Side-chain substitutions in a minibinder against a Paenibacillus protein

The target was the peptidoglycan binding-like domain-containing protein from Paenibacillus.

Target sequence, possibly a single domain of the protein: MTSADPVYRILKGFEQKQEAAYPHAGSVEDPRDFRTVMKHIYEAGYIDAGKLTQAGQGYIQAYERRLNI

Starting sequence of the 81-residue minibinder: SLEDRLSRDDKIFLREVRDRIRAIVRKNPGSPAAIRRQHRLLLRFIKKVLAAERAAAGGGPKPIADQALLLRVIRQAMRNA

The two are predicted to dock like this:
Amino acid sequence: MTSADPVYRILKGFEQKQEAAYPHAGSVEDPRDFRTVMKHIYEAGYIDAGKLTQAGQGYIQAYERRLNI
Amino acid sequence: SLEDRLSRDDKIFLREVRDRIRAIVRKNPGSPAAIRRQHRLLLRFIKKVLAAERAAAGGGPKPIADQALLLRVIRQAMRNA
């Protein structure tokens, strides 16, 4: 599976575990980018209190729709 | 407090890490050994992330001190969980 969008990979992990699970080590290709990606996720409101929000669910759905998956 | 001295970016990261620390406890009820093991793995991953960021930035005493403060706060959060 390609990892072209680390935001999607992280949010999908939350969706599958249904609560605050630590992102899989392979969720971000470069550990240097991990904190930047997590900052964006929290600032965008995709996760709140360790749980996937409606906005985060919307991001996942839009991504999957764009890629027909 | 020590947490108040953290940068905005470090405070955001700490919030995410605290969520992880608590989730580990919740997922391992009655198993202090499993919690300690999972918290050690989490801490090792965090150190790897911080080291990679430090290397990319070219090093320096300021980032080292800032990361030491962050790691101290994270360790306290693990002890208090």
């Amino acid at each position: 599976m390609t990892s072209a969008d680390p935001v999607y990979r992280i949010l999908k992990g939350f969706e599958q575990k249904q609560e605050a699970a630590y992102p899989h080590a392979g969720s971000v290709e470069d550990p240097r980018d991990f904190r930047t990606v997590m900052k964006h996720i929290y600032e965008a409101g995709y996760i709140d209190a360790g749980k996937l929000t409606q906005a985060g669910q919307g991001y996942i759905q839009a991504y999957e729709r764009r890629l027909n998956i | 407090s020590l947490e108040d001295r953290l940068s905005r970016d470090d405070k955001i990261f700490l919030r995410e890490v605290r969520d992880r620390i608590r989730a580990i406890v919740r997922k391992n009820p009655g198993s202090p050994a499993a919690i300690r093991r999972q918290h050690r793995l989490l801490l090792r991953f965090i150190k790897k992330v911080l080291a990679a960021e430090r290397a990319a930035a070219g090093g320096g005493p300021k980032p080292i001190a800032d990361q030491a403060l962050l790691l101290r706060v994270i360790r306290q959060a693990m002890r208090n969980a």

All structures were computed, and the effects on binding were estimated from them without experimental testing.

1. The first step combined R to M at position 20 with A to Q at position 52. Binder R20 had rested against target A21 and Y22, and binder A52 against target P31 and R32. Predicted affinity decreased, and the starting design was retained. The variant could not be placed reliably on the target, and neither substitution could be blamed alone.

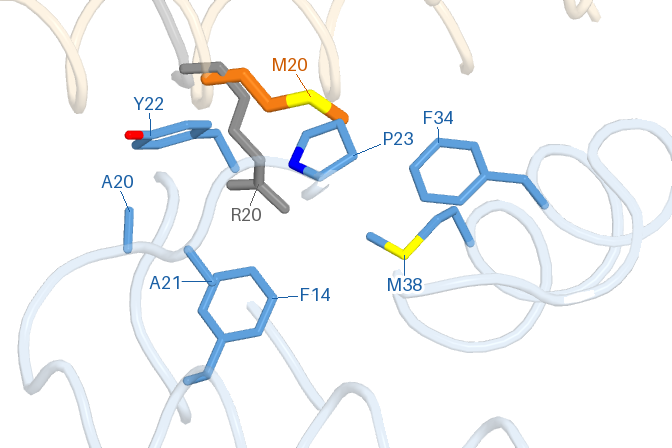
R to M at position 20 near target A21 and Y22, with the old side chain gray, the new one orange and target residues blue. In every panel, a dashed line is a polar contact in that particular model; a bond that most other predictions lack is treated as absent in the text.

2. E to Y at position 16 changed a first-helix residue that lay against target M38 and Y42. Predicted affinity increased greatly, making this the best design so far. The tyrosine kept both neighbors and also reached target F34, probably suiting this nonpolar patch better than a carboxylate. Binder L42 and F45 left target Y22, with F45 gaining target H24 and A25.

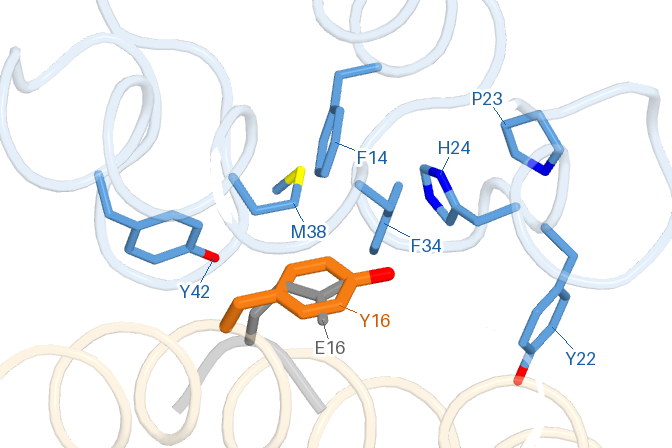
E to Y at position 16, with target F34, M38 and Y42.

3. Y to M at position 16 replaced the ring touching target F34, M38 and Y42. The prediction was essentially unchanged, and tyrosine stayed. Methionine contacted target F34 and Y42, while binder F45 gained target P23. A long, flexible hydrophobic chain could apparently stand in for the ring.

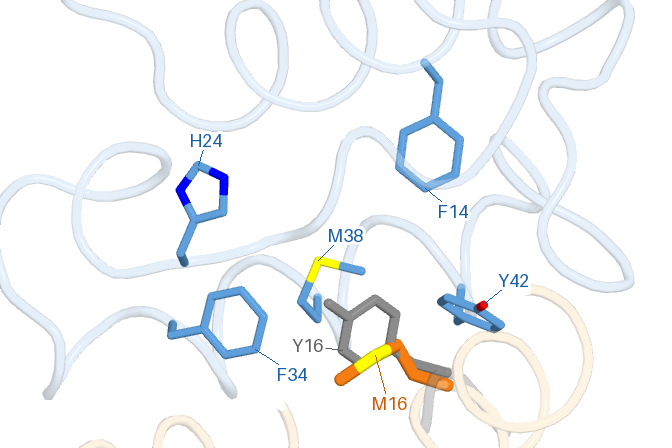
Y to M at position 16, with target F34, M38 and Y42.

4. D to L at position 19 replaced a first-helix aspartate that sat against target A49 and G50, hydrogen bonding to target Y42 and the G50 backbone. The variant came out behind in the prediction and was set aside. Leucine retained only contact with target G50. Its side chain cannot form hydrogen bonds, which likely explained the decline.

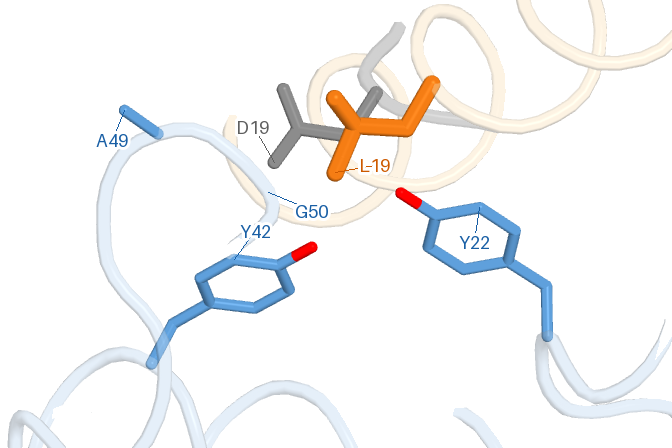
D to L at position 19, beside target Y42, A49 and G50.

5. This step paired D to N at position 9 with I to V at position 12, both in the first helix. Binder D9 had formed a salt bridge with target K39, and binder I12 had touched target K39 and E43. Predicted affinity held level, and neither substitution was kept. Both new residues still met target K39, and the lost salt bridge appeared dispensable.

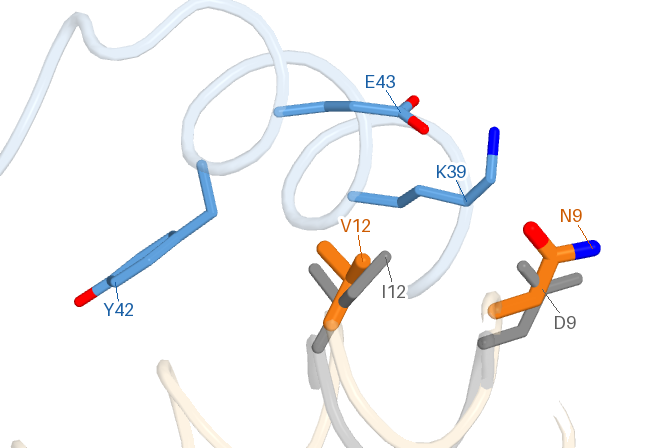
D to N at position 9 and I to V at position 12, with target K39, Y42 and E43.

6. R to N at position 26 changed a first-helix arginine that formed a salt bridge with target E19. By the model, the variant was about as likely to bind, and arginine remained. Asparagine made no consistent target contact, suggesting that this charge pair contributed little.

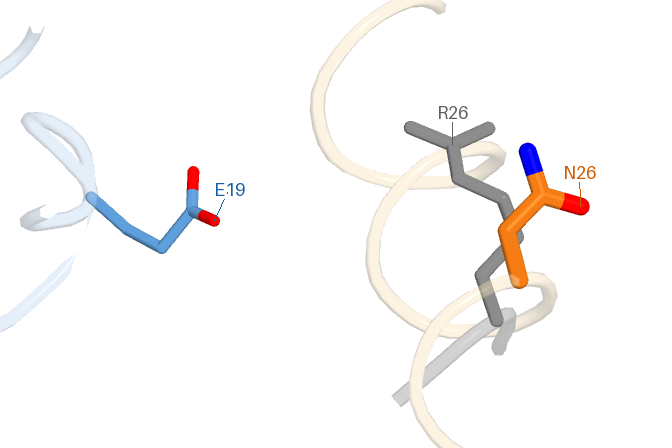
R to N at position 26, near target E19.

7. R to E at position 20 reversed the charge of a first-helix residue then touching target Y22. The variant came out ahead in the prediction and became the best design so far. Glutamate lay against target A20 and A21 and hydrogen bonded to the A21 backbone. This loop plausibly favored a hydrogen bond acceptor over the donor groups of arginine.

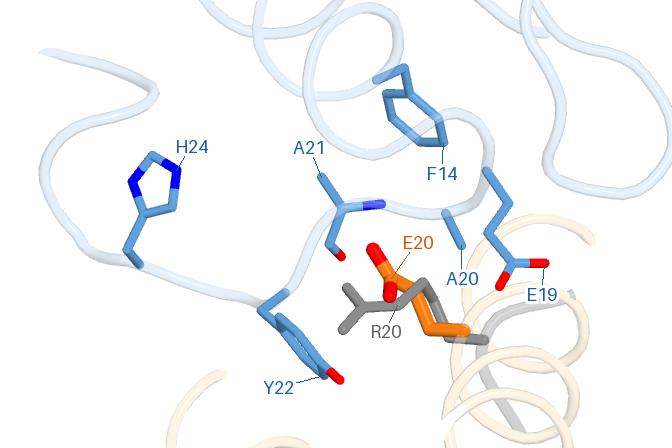
R to E at position 20, with target A20, A21, Y22 and H24.

8. V to R at position 49 altered a second-helix residue in contact with target F34 and R35. Predicted affinity scarcely moved, so valine was retained. Arginine touched target P31 and F34, and binder F13 gained target M38. The arginine's hydrocarbon stem may have replaced the packing supplied by valine.

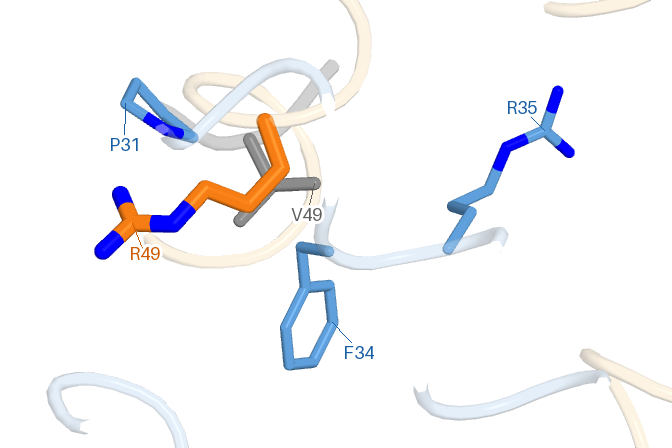
V to R at position 49, with target P31, F34 and R35.

9. K to E at position 47 accompanied L to F at position 50 in the second helix. Binder K47 had no persistent target contact, whereas binder L50 leaned on target R35. Predicted affinity increased, and both substitutions were carried forward. Binder E47 stayed out of contact, and F50 met target R35. An aromatic face can pack well against arginine, and a less positive binder might suit this basic surface, but the two effects were not separated.

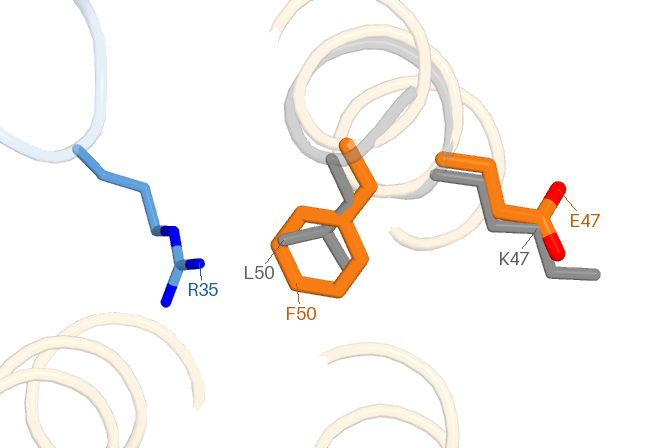
K to E at position 47 and L to F at position 50, with target R35.

10. F to W at position 45 enlarged a second-helix ring that touched target P23, A25 and F34. The variant drew level in the prediction and was not adopted. Tryptophan spread across target Y22, A25, G26, E29, P31 and F34. However, binder F50 lost target R35, and binder E53 and A56 lost target R32, so gains and losses may have canceled.

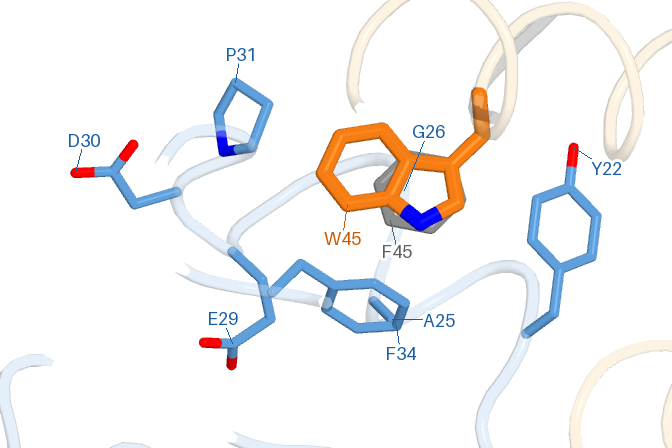
F to W at position 45, among target Y22, A25, G26, E29, P31 and F34.

11. Y to E at position 16 was combined with L to V at position 70. Binder Y16 had covered target F34, M38 and Y42, while L70, in the binder's third helix, only grazed target R35. By the model, the variant was far less likely to bind, and it was discarded. No dependable bound arrangement emerged. Step 2 pointed to the lost tyrosine as the likely cause, although an effect of position 70 could not be excluded.

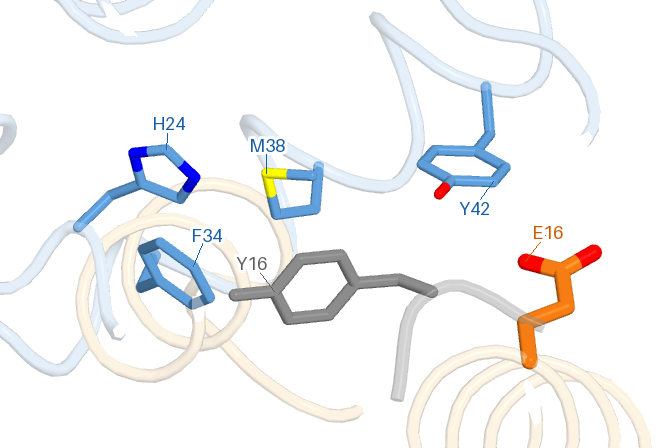
Y to E at position 16, overlaid on the earlier design's pose, with target F34, M38 and Y42.

12. This step joined F to W at position 13 with A to Q at position 52. Binder F13 had contacted target F34 and R35, and binder A52 target P31 and R32. Predicted affinity decreased sharply, and neither was kept. Tryptophan met target R35, M38 and K39 but not F34, and glutamine held only target P31. Binder V49 also lost target F34. Added bulk at either site may have displaced the helices.

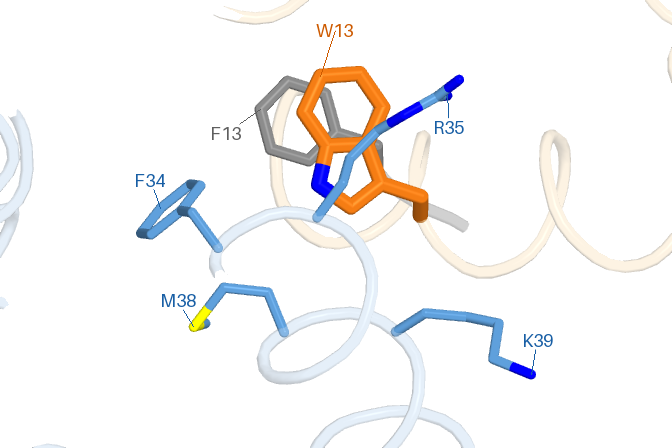
F to W at position 13, with target F34, R35, M38 and K39.

13. F to E at position 50 put an acid in place of the ring lying on target R35. The variant fell far behind in the prediction, and phenylalanine stayed. Its placement was too uncertain to assign contacts. Since leucine and phenylalanine had both been accommodated, the site seemed to need nonpolar packing more than an opposite charge.

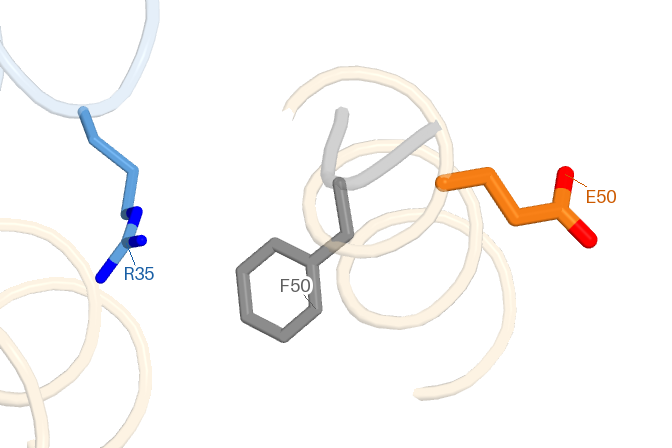
F to E at position 50, overlaid on the earlier design's pose, beside target R35.

14. E to R at position 20 restored the starting residue. The glutamate had touched target A20 and A21, hydrogen bonding to the A21 backbone and, by this stage, to target H24. A large decrease in predicted affinity followed, and glutamate was retained. Arginine instead met target Y22 and bonded to the backbone of target E19, apparently a poor exchange, in agreement with step 7.

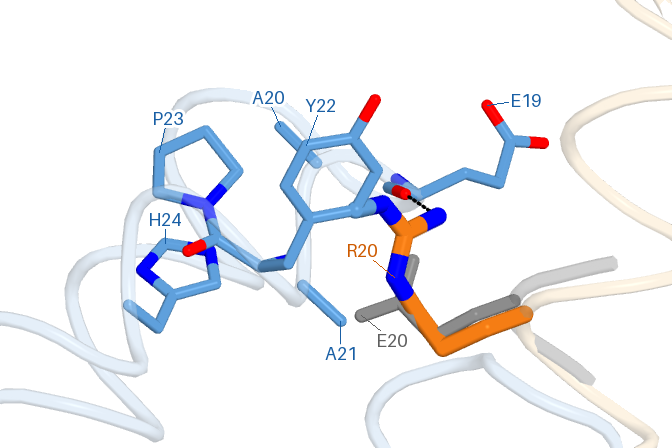
E to R at position 20, along target residues E19 to H24.

15. E to K at position 53 was paired with L to P at position 70. Binder E53, in the second helix, had touched target R32 and formed a salt bridge with target R35, which binder L70 merely brushed. The model rated binding much less likely, and the pair was dropped. No reliable complex was obtained. Lysine could have been repelled by the arginines, proline could have disrupted the third helix, or both.

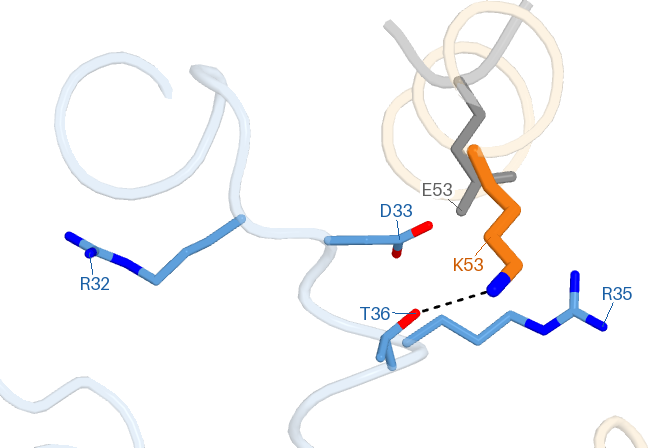
E to K at position 53, with target R32 and R35.

16. D to P at position 9 replaced the aspartate that packed and paired with target K39. Predicted affinity decreased, leaving the best design so far unchanged. Proline still touched target K39, without the salt bridge. Because that bridge had seemed dispensable in step 5, distortion of the helix by proline was the likelier explanation.

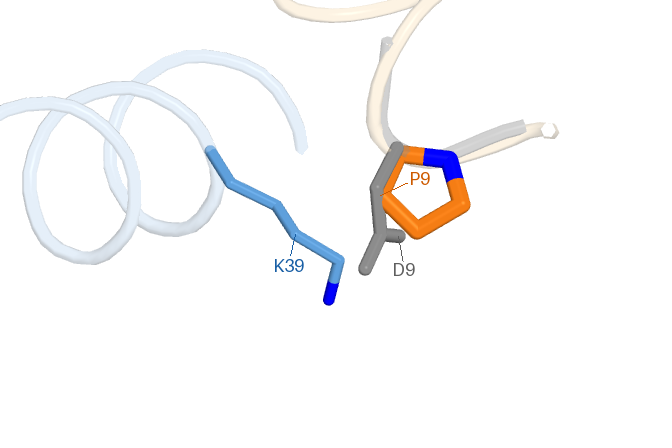
D to P at position 9, beside target K39.

17. V to A at position 49 shortened a side chain resting on target F34. The variant was less likely to bind, by the model, and was not retained. Alanine still reached target F34, but presumably buried less of its ring. Binder A56 also lost contact with target R32.

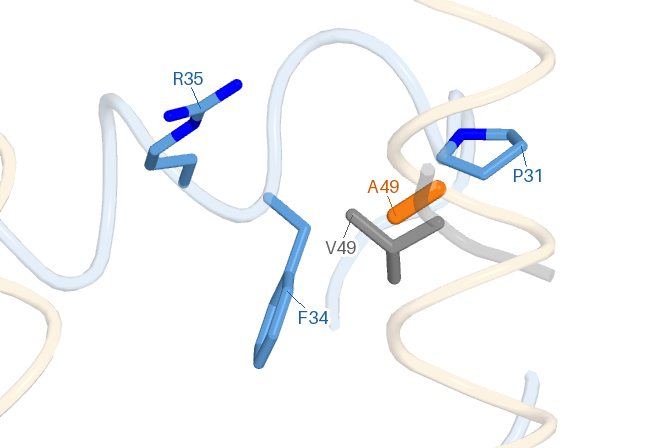
V to A at position 49, with target P31, F34 and R35.

18. Y to I at position 16 exchanged the ring on target F34, M38 and Y42 for a branched chain. It came out behind in the prediction, so tyrosine remained. Isoleucine touched target M38 and Y42 but missed F34, and binder R8 and I12 lost target E43. Reach seemed important, since tyrosine and methionine both met target F34, whereas isoleucine and glutamate did not.

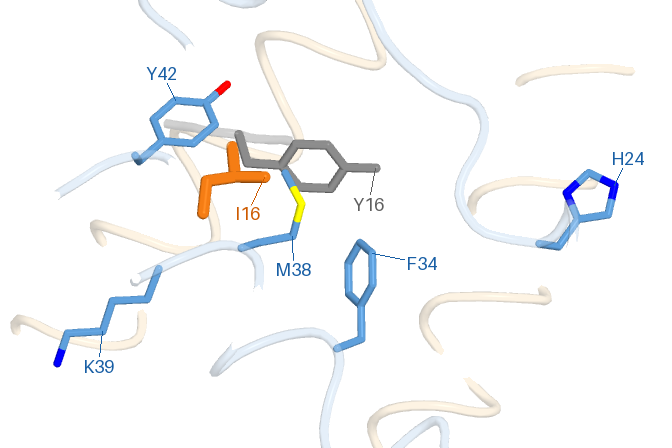
Y to I at position 16, with target F34, M38 and Y42.

19. V to W at position 49 placed a large ring where valine met target F34. Predicted affinity decreased steeply, and valine was kept. Tryptophan contacted target P31 and F34, but binder F45 lost target F34 and binder E53 lost target R32. The rigid ring probably crowded its neighbors in a way that flexible arginine had avoided.

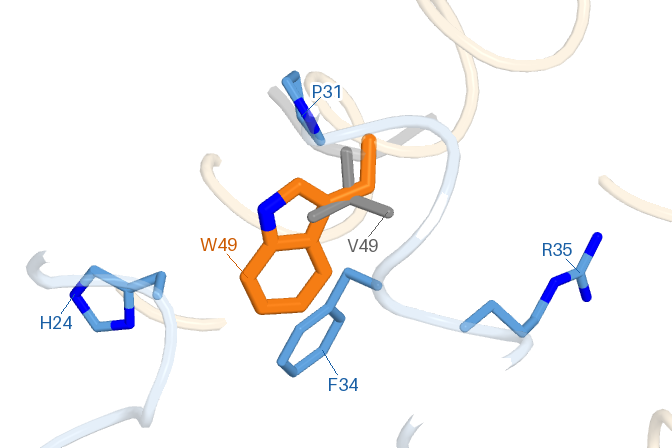
V to W at position 49, with target H24, P31, F34 and R35.

The best design overall came from step 9 and stood far ahead of the start in the prediction, with a confidently modeled interface. It carried E to Y at position 16, R to E at position 20, K to E at position 47 and L to F at position 50.

Final sequence: SLEDRLSRDDKIFLRYVRDEIRAIVRKNPGSPAAIRRQHRLLLRFIEKVFAAERAAAGGGPKPIADQALLLRVIRQAMRNA

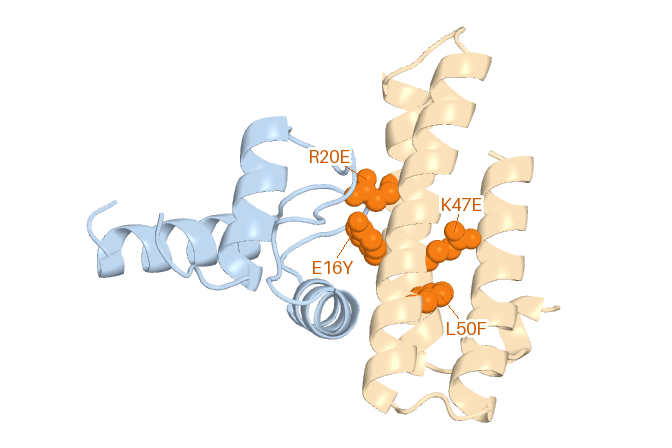
The whole final complex, with the target pale blue, the binder pale orange and side chains differing from the start as orange spheres.

Taken together, the predictions favored a binder that covered target F34, M38 and Y42 with well-fitted hydrophobic side chains. Binder position 16 needed the reach of tyrosine or methionine. Binder F13, F45 and V49 also surrounded target F34, with tryptophan tolerated at 45 and arginine at 49. Beside this patch, the model preferred hydrogen bond acceptors: aspartate at 19 for target Y42 and G50, and glutamate at 20 for target A21 and H24. Target R35 was best served by a nonpolar residue at 50, alongside salt bridges from binder D10 and E53 whose separate contributions were not tested. The salt bridges from binder positions 9 and 26 appeared optional.

The predictions disfavored glutamate at binder positions 16 and 50, isoleucine at 16, leucine at 19, arginine at 20, proline at 9, and alanine or tryptophan at 49. On the less certain evidence of paired substitutions, they also argued against added bulk at 13 and 52, lysine at 53 and proline at 70.